Designing a minibinder against a DUF465 domain-containing protein

The starting design was a helical minibinder of 93 residues, modelled with its second helix lying across the helices of a DUF465 domain-containing protein from Aliiruegeria lutimaris. All structures and changes in binding described here came from computation, not experiment.

Target: MDFKKFTARMHDYHERLEKHKAHPIESCHVREILARLEAKEAQLQAKLDAAHKQDKRERISGKLKTVGTQISRARHLLREVENAA

Starting binder: MTEEEFIKKMEKERKEILKEEIKKYPDHKKMSEEELEKAVKQFKRYFQLKLIGAQIEVEEHPKDANKILQKAVKEMQKYFESLLEEAAKKKKQ

Predicted complex (target, then binder):
């Protein structure tokens, strides 16, 4: 999936949350976000596996670290939302 | 600004928002302790989504990290304020 499309969907989701004050966070939305982050991680890993130049490998590794922390946060959030339901 | 610095600043702002917005509400007239705890818990969940979204925006526009941070702070303030307003309404009913 195109990460730019994912970013736009995150922005749209936050805008809808603001319009619907106090709207509870839905597990289906968190699951969609998590799935997209996991797809991005796989895409970045494939790019890293194919990369030979050190500067490119370092940039991709940095992006993988960031996406890993985002996945960890999304998984934690998903558990909290599902446990509260 | 580094990813770690951005996360730390976002977490600092979350703590400040909790502290300052709750201080604005006279607790004995507007909400129970139970309703406040629900609002705080909901805000912490919202924060996790906001942090992920803000990090993505910084990745796309690294030079705008401070602008993205300030926008996120305003949005978090509005969201928590609305949670406190909803909690106060339930106390009155």
């Amino acid at each position: 999936m195109d990460f730019k499309k994912f970013t736009a969907r995150m922005h749209d989701y936050h805008e809808r949350l603001e319009k619907h004050k106090a709207h509870p966070i839905e597990s289906c939305h968190v699951r969609e976000i998590l799935a997209r982050l996991e797809a991005k991680e796989a895409q970045l890993q494939a790019k890293l596996d194919a990369a030979h130049k050190q500067d490119k490998r370092e940039r991709i590794s940095g992006k993988l670290k960031t996406v890993g922390t985002q996945i960890s946060r999304a998984r934690h959030l998903l558990r909290e939302v599902e446990n509260a339901a | 600004m580094t990813e770690e610095e951005f996360i730390k600043k976002m977490e600092k702002e979350r703590k400040e928002i909790l502290k300052e917005e709750i201080k604005k509400y006279p607790d004995h007239k507007k909400m129970s302790e139970e309703e406040l705890e629900k609002a705080v818990k909901q805000f912490k969940r919202y924060f996790q989504l906001k942090l992920i979204g803000a990090q993505i925006e910084v990745e796309e526009h690294p030079k705008d990290a401070n602008k993205i941070l300030q926008k996120a702070v305003k949005e978090m303030q509005k969201y928590f304020e609305s949670l406190l307003e909803e909690a106060a309404k339930k106390k009155k009913q």

From helix 2, binder Leu49 packed against target Tyr13, Ile25 and Leu77, binder Ile52 against target Arg73 and Ala74, and binder Ile56 against target Phe3, Phe6 and Thr7. Helix 3 reached target Glu18 and the loop from Lys21 to His23, while helix 1 touched target Thr66. Each new design was made by editing the current lead, initially this binder, and was compared with it.

1. E75R, in helix 3, was expected to help greatly. Binder Glu75 had sat against target Glu18, pairing two negative charges. Arginine kept the packing and formed a salt bridge, so repulsion had probably given way to attraction. Binder Lys50 also gained a bridge to target Glu18, and binder Arg45 one to target Glu80. This design became the current lead.

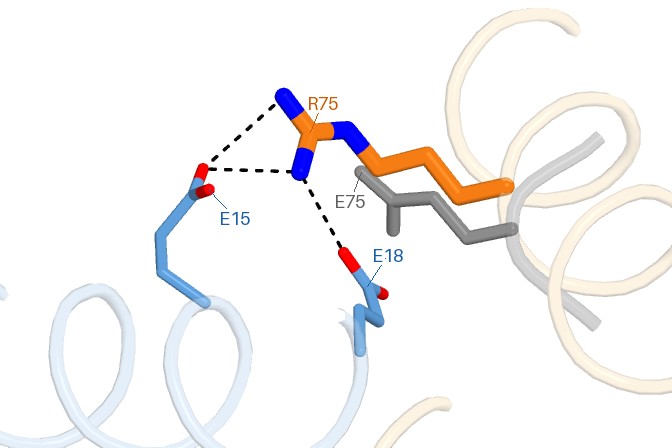
E75R beside target Glu15 and Glu18, with the old side chain in gray, the new one in orange and target residues in blue. Throughout, dashed lines are the polar contacts of just the one model drawn; the text follows the consensus of the predictions, so the two can differ.

2. I7F, in helix 1, was far inferior by the score. Binder Ile7 had only grazed target Arg73, whereas phenylalanine packed against it. However, binder Gln42 lost its hydrogen bond to the target loop, and binder Tyr46 lost its hold on target Glu18. The larger ring may have shifted the binder. The edit was dropped.

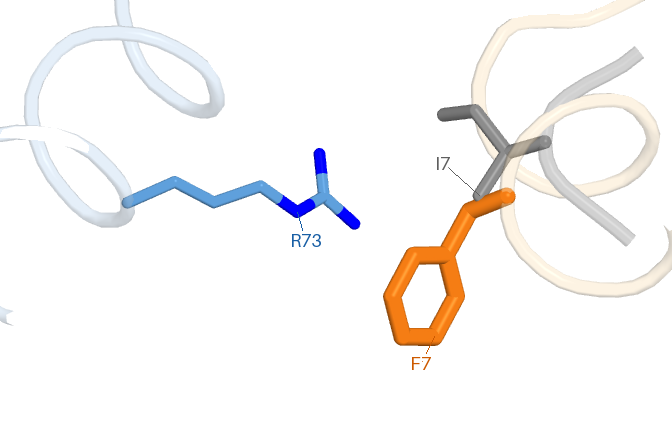
I7F with target Arg73.

3. With L49Q, in helix 2, the design was expected to suffer badly. Binder Leu49 had nestled among target Tyr13, Ile25 and Leu77, and the variant could not be placed reliably on the target. A polar amide was probably a poor match for this greasy pocket. Leucine stayed.

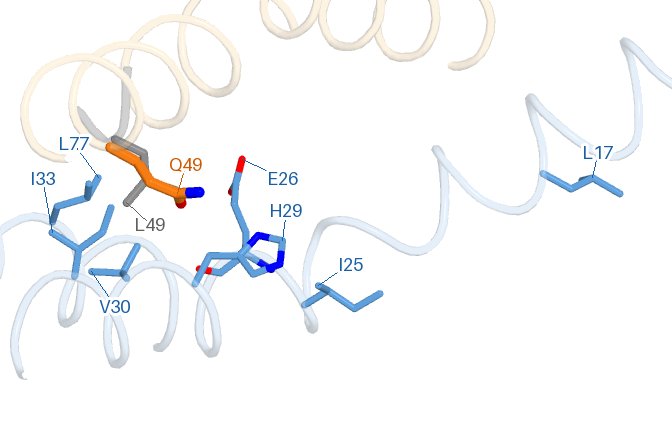
L49Q among target residues including Leu17, Ile25, Ile33 and Leu77.

4. Q42E, in helix 2, proved inferior by the score. Binder Gln42 had hydrogen-bonded to the backbone of target His23. Glutamate instead packed on target Pro24 and bonded to the backbone of Ile25, while binder Leu49 and Lys50 lost backbone bonds to target His14. Unable to donate a hydrogen bond as glutamine does, it may have settled against the loop less favorably. Glutamine was kept.

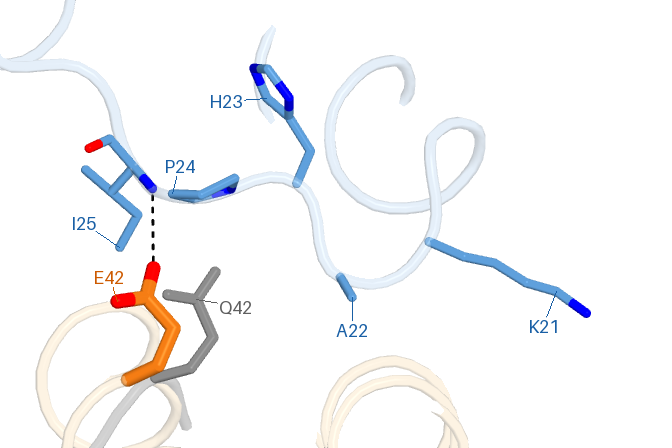
Q42E beside the target loop from Lys21 to Ile25.

5. R75A was expected to hurt severely. Alanine scarcely reached target Glu18, giving up the salt bridge, and binder Tyr46 and Tyr79 stopped packing on that residue too. This suggested that arginine offered an attraction of its own beyond removing a repulsive charge, and it was retained.

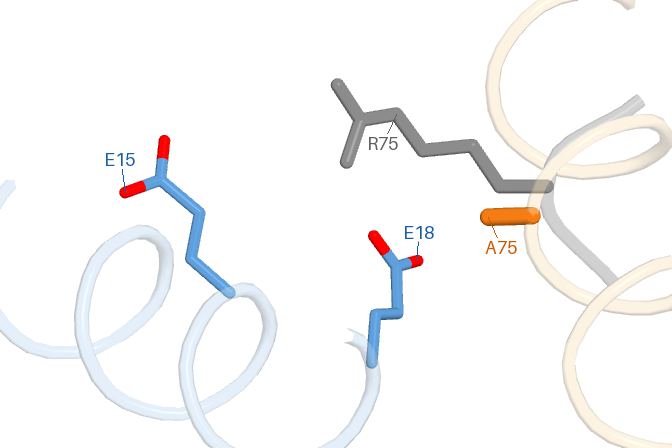
R75A with target Glu15 and Glu18.

6. E60Y in helix 2 and Y79E in helix 3 together gave a design far inferior by the score. Binder Glu60 had hydrogen-bonded to target Thr7, while binder Tyr79 had packed on target Glu18 and Lys21. No dependable pose emerged. A new acid near target Glu18 could have been repelled, but the two effects could not be separated, and neither edit was kept.

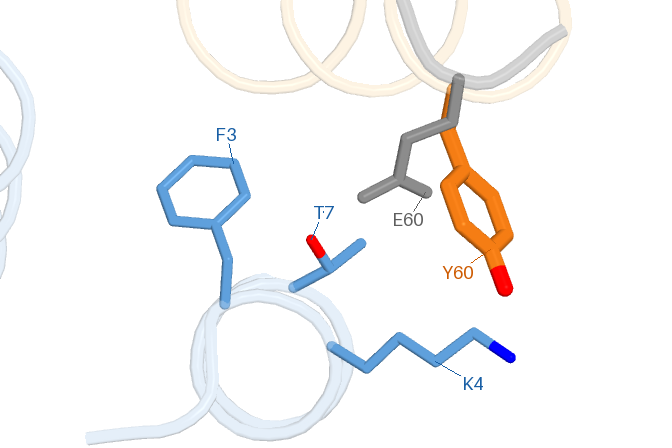
E60Y near target Phe3, Lys4 and Thr7, with the variant laid onto the earlier design's pose.

7. Q48N, in helix 2, left the score about level. Like glutamine, the shorter asparagine hydrogen-bonded to and packed on target Arg73, and it also touched target Leu77. Either amide seemed able to do the job. The current lead kept Gln48.

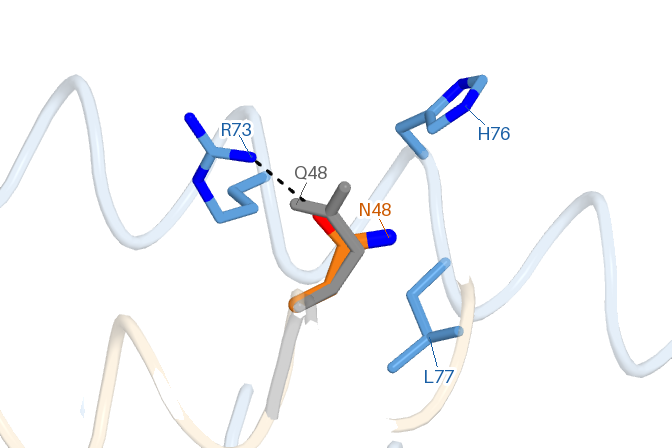
Q48N with target Arg73, His76 and Leu77.

8. Combining Q48H with Y79E was expected to do great harm. The edits replaced the amide that bonded to target Arg73 and the ring that lay on target Glu18 and Lys21, and the binder's placement became uncertain. Sharing Y79E with design 6 cast suspicion on that edit, although it had not been tested alone. Both edits were discarded.

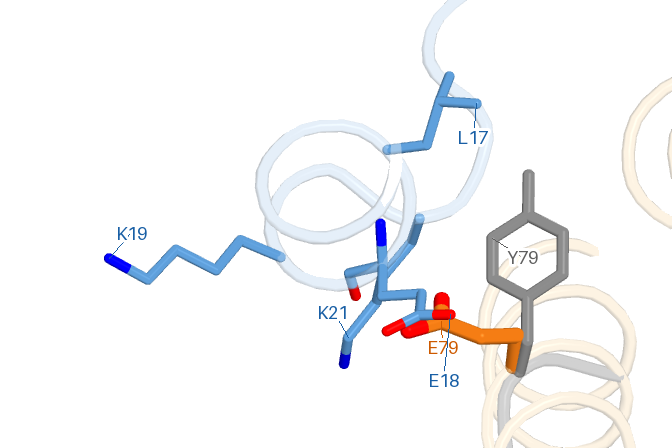
Y79E near target Leu17, Glu18, Lys19 and Lys21, with the variant laid onto the earlier design's pose.

9. L49S with S82P ranked as far inferior by the score. Binder Leu49 had filled the hydrophobic pocket, and binder Ser82 had touched target Lys21. The variant had no trustworthy pose. Small, polar serine could have left the pocket empty, and proline could have disrupted helix 3, so either might have been responsible. Neither was carried forward.

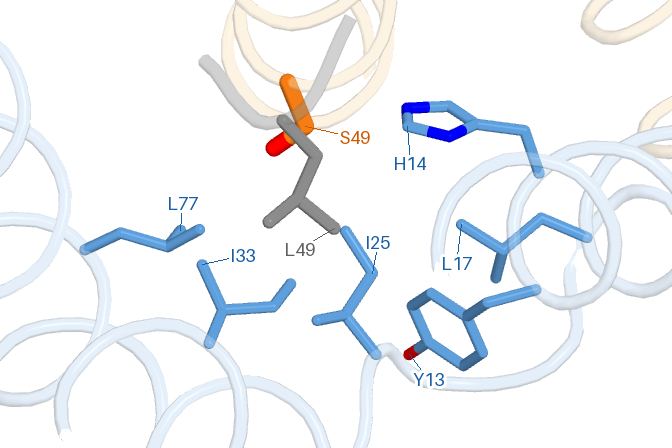
L49S among target Tyr13, His14, Leu17, Ile25, Ile33 and Leu77, with the variant laid onto the earlier design's pose.

10. I52Q, in helix 2, was expected to hurt a great deal. Binder Ile52 had packed against target Met10, Arg73 and Ala74, and with glutamine no convincing arrangement was found. As at position 49, burying a polar group in place of a hydrocarbon was the likely cost. Isoleucine remained.

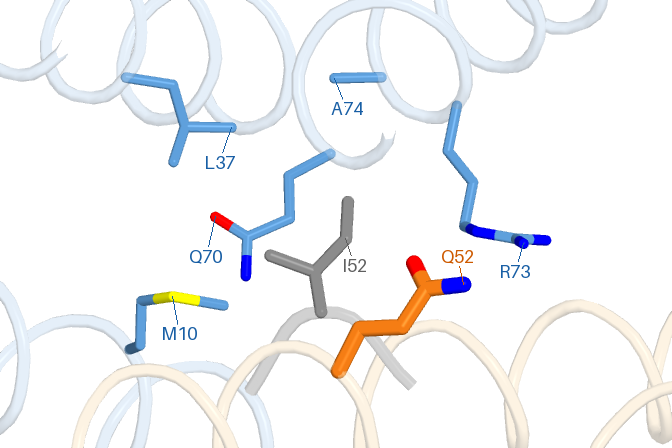
I52Q among target Met10, Leu37, Gln70, Arg73 and Ala74, with the variant laid onto the earlier design's pose.

11. By the score, E11A in helix 1 was far inferior. Binder Glu11 had only brushed target Arg73, and alanine made no lasting contact. Binder Gln48 also lost its hydrogen bond to that arginine. The acid may have helped position it, but so faint a contact did not explain so large a drop. Glutamate stayed.

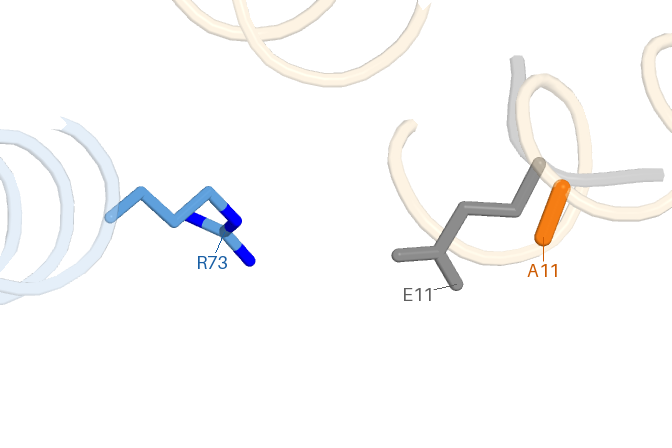
E11A with target Arg73.

12. Y46H, in helix 2, was expected to hurt heavily. Binder Tyr46 had packed on target Glu18 and hydrogen-bonded to it, whereas histidine packed on target Leu17 instead. Backbone bonds from binder Leu49 and Lys50 to target His14 also disappeared. The smaller ring probably lacked the reach of tyrosine and its hydroxyl, and it was rejected.

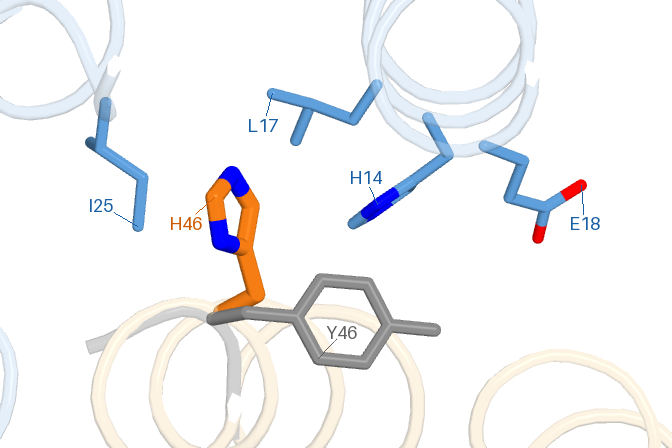
Y46H with target His14, Leu17, Glu18 and Ile25.

13. R75H came out inferior by the score. Histidine still packed on target Glu18 but offered a hydrogen bond in place of the salt bridge. The loss was milder than with alanine, consistent with a mostly neutral donor recovering part of what a positive charge supplied. The current lead kept arginine.

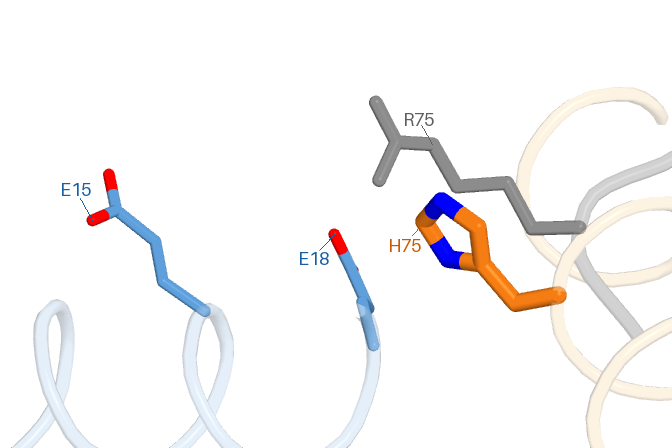
R75H with target Glu15 and Glu18.

14. Q48Y was expected to hurt substantially. Tyrosine packed on target His76 and Leu77, abandoning the hydrogen bond to Arg73 that both amides had made. Binder Lys44 gained a salt bridge to target Glu80, but binder Ile56 lost contact with target Phe6, and binder Glu60 its bond to target Thr7. The bulky ring may have tilted helix 2, and it was not adopted.

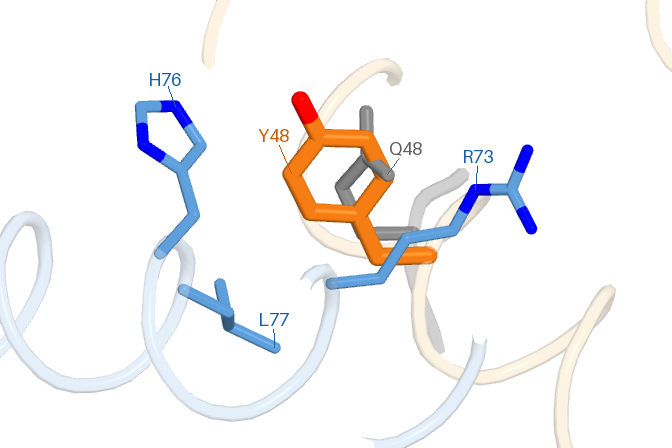
Q48Y with target Arg73, His76 and Leu77.

15. R45H and I56L, both in helix 2, were jointly superior by the score. Binder His45 kept the packing on target Leu77 and exchanged arginine's salt bridge to target Glu80 for packing and a hydrogen bond. Binder Leu56 stayed on target Phe6 but left Thr7. Elsewhere, binder Tyr46 gained packing on target His14, and binder Gln55 replaced Glu59 in bonding to target Gln70. The helix may have seated better, though neither edit could be credited alone. Both entered the current lead.

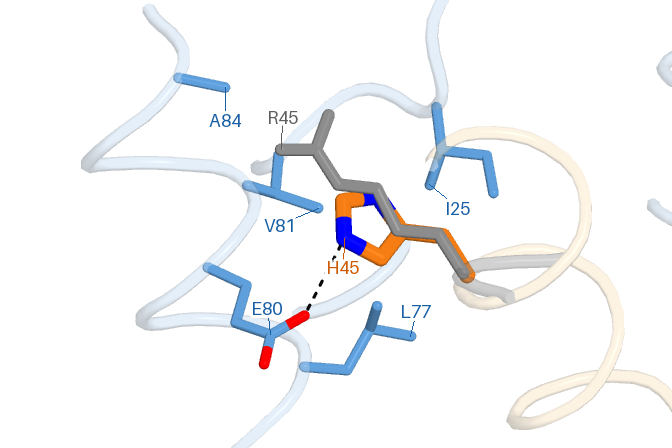
R45H with target Ile25, Leu77, Glu80, Val81 and Ala84.

16. E3D in helix 1 with E85Q in helix 3 was expected to make little difference. Binder Asp3 preserved the hydrogen bond and packing with target Thr66, while position 85 had no stable target contact before or after. A new salt bridge from binder Glu4 to target Lys65 brought no evident overall gain. The current lead stood.

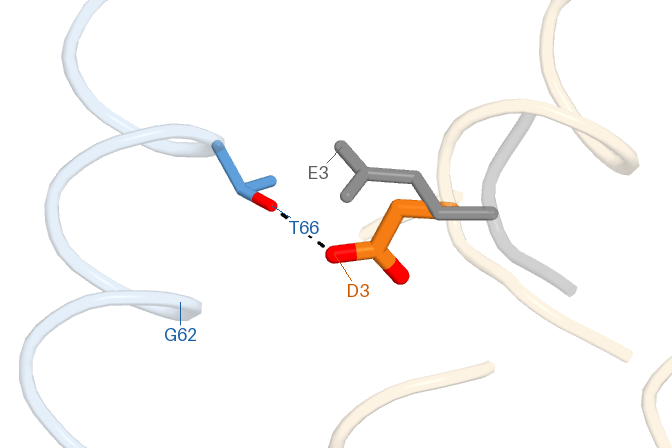
E3D with target Gly62 and Thr66.

17. I7F paired with E86Q was inferior by the score. Binder Phe7 only skimmed target Arg73, and binder Gln86 loosened the helix 3 packing on target Lys21 and Ala22. Binder Glu3 moved from target Thr66 to Gln70, and binder Glu11 lost the salt bridge it had made with target Arg73 in the current lead. Design 2 made I7F a suspect, but the blame could not be divided here. Both edits were dropped.

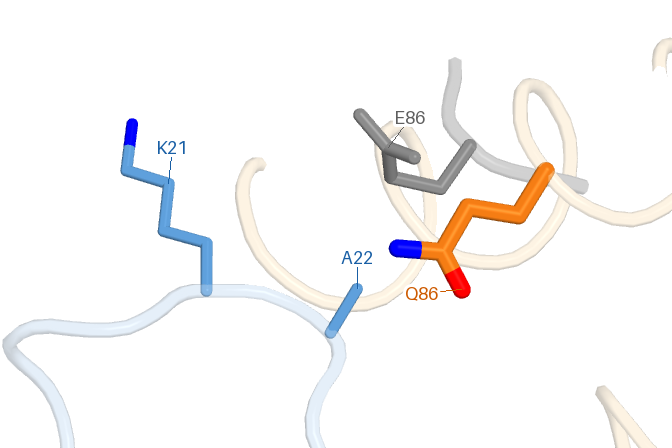
E86Q with target Lys21 and Ala22.

The best overall was design 15, carrying E75R, R45H and I56L. It was far superior to the start by the score, and its interface was predicted with confidence.

Final binder: MTEEEFIKKMEKERKEILKEEIKKYPDHKKMSEEELEKAVKQFKHYFQLKLIGAQLEVEEHPKDANKILQKAVKRMQKYFESLLEEAAKKKKQ

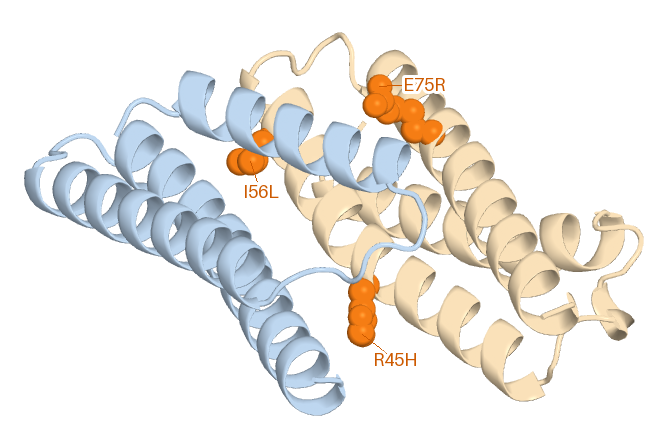
The whole final complex, with the target in pale blue, the binder in pale orange and the side chains that differ from the start as orange spheres.

The predictions favored a hydrophobic core on binder helix 2, with Leu49 against target Tyr13, Ile25, Ile33 and Leu77, and Ile52 against target Met10 and Leu37. Beside this core, target Glu18 was best served by a positive arginine at binder position 75 and a tyrosine at 46, with binder Lys50 and Tyr79 completing the cluster. Near target Arg73, the predictions favored a modest amide, glutamine or asparagine, at binder position 48 and glutamate at 11. Binder Gln42 suited the target loop backbone, and binder His45 and Leu56 were favored as a pair.

They argued against polar residues at binder positions 49 and 52, an acid at 42 or 75, and bulky aromatic rings at 7 or 48. Glutamate at 79 was also suspect, though only from paired edits. An added contact was seldom enough to improve a design when established ones were lost elsewhere.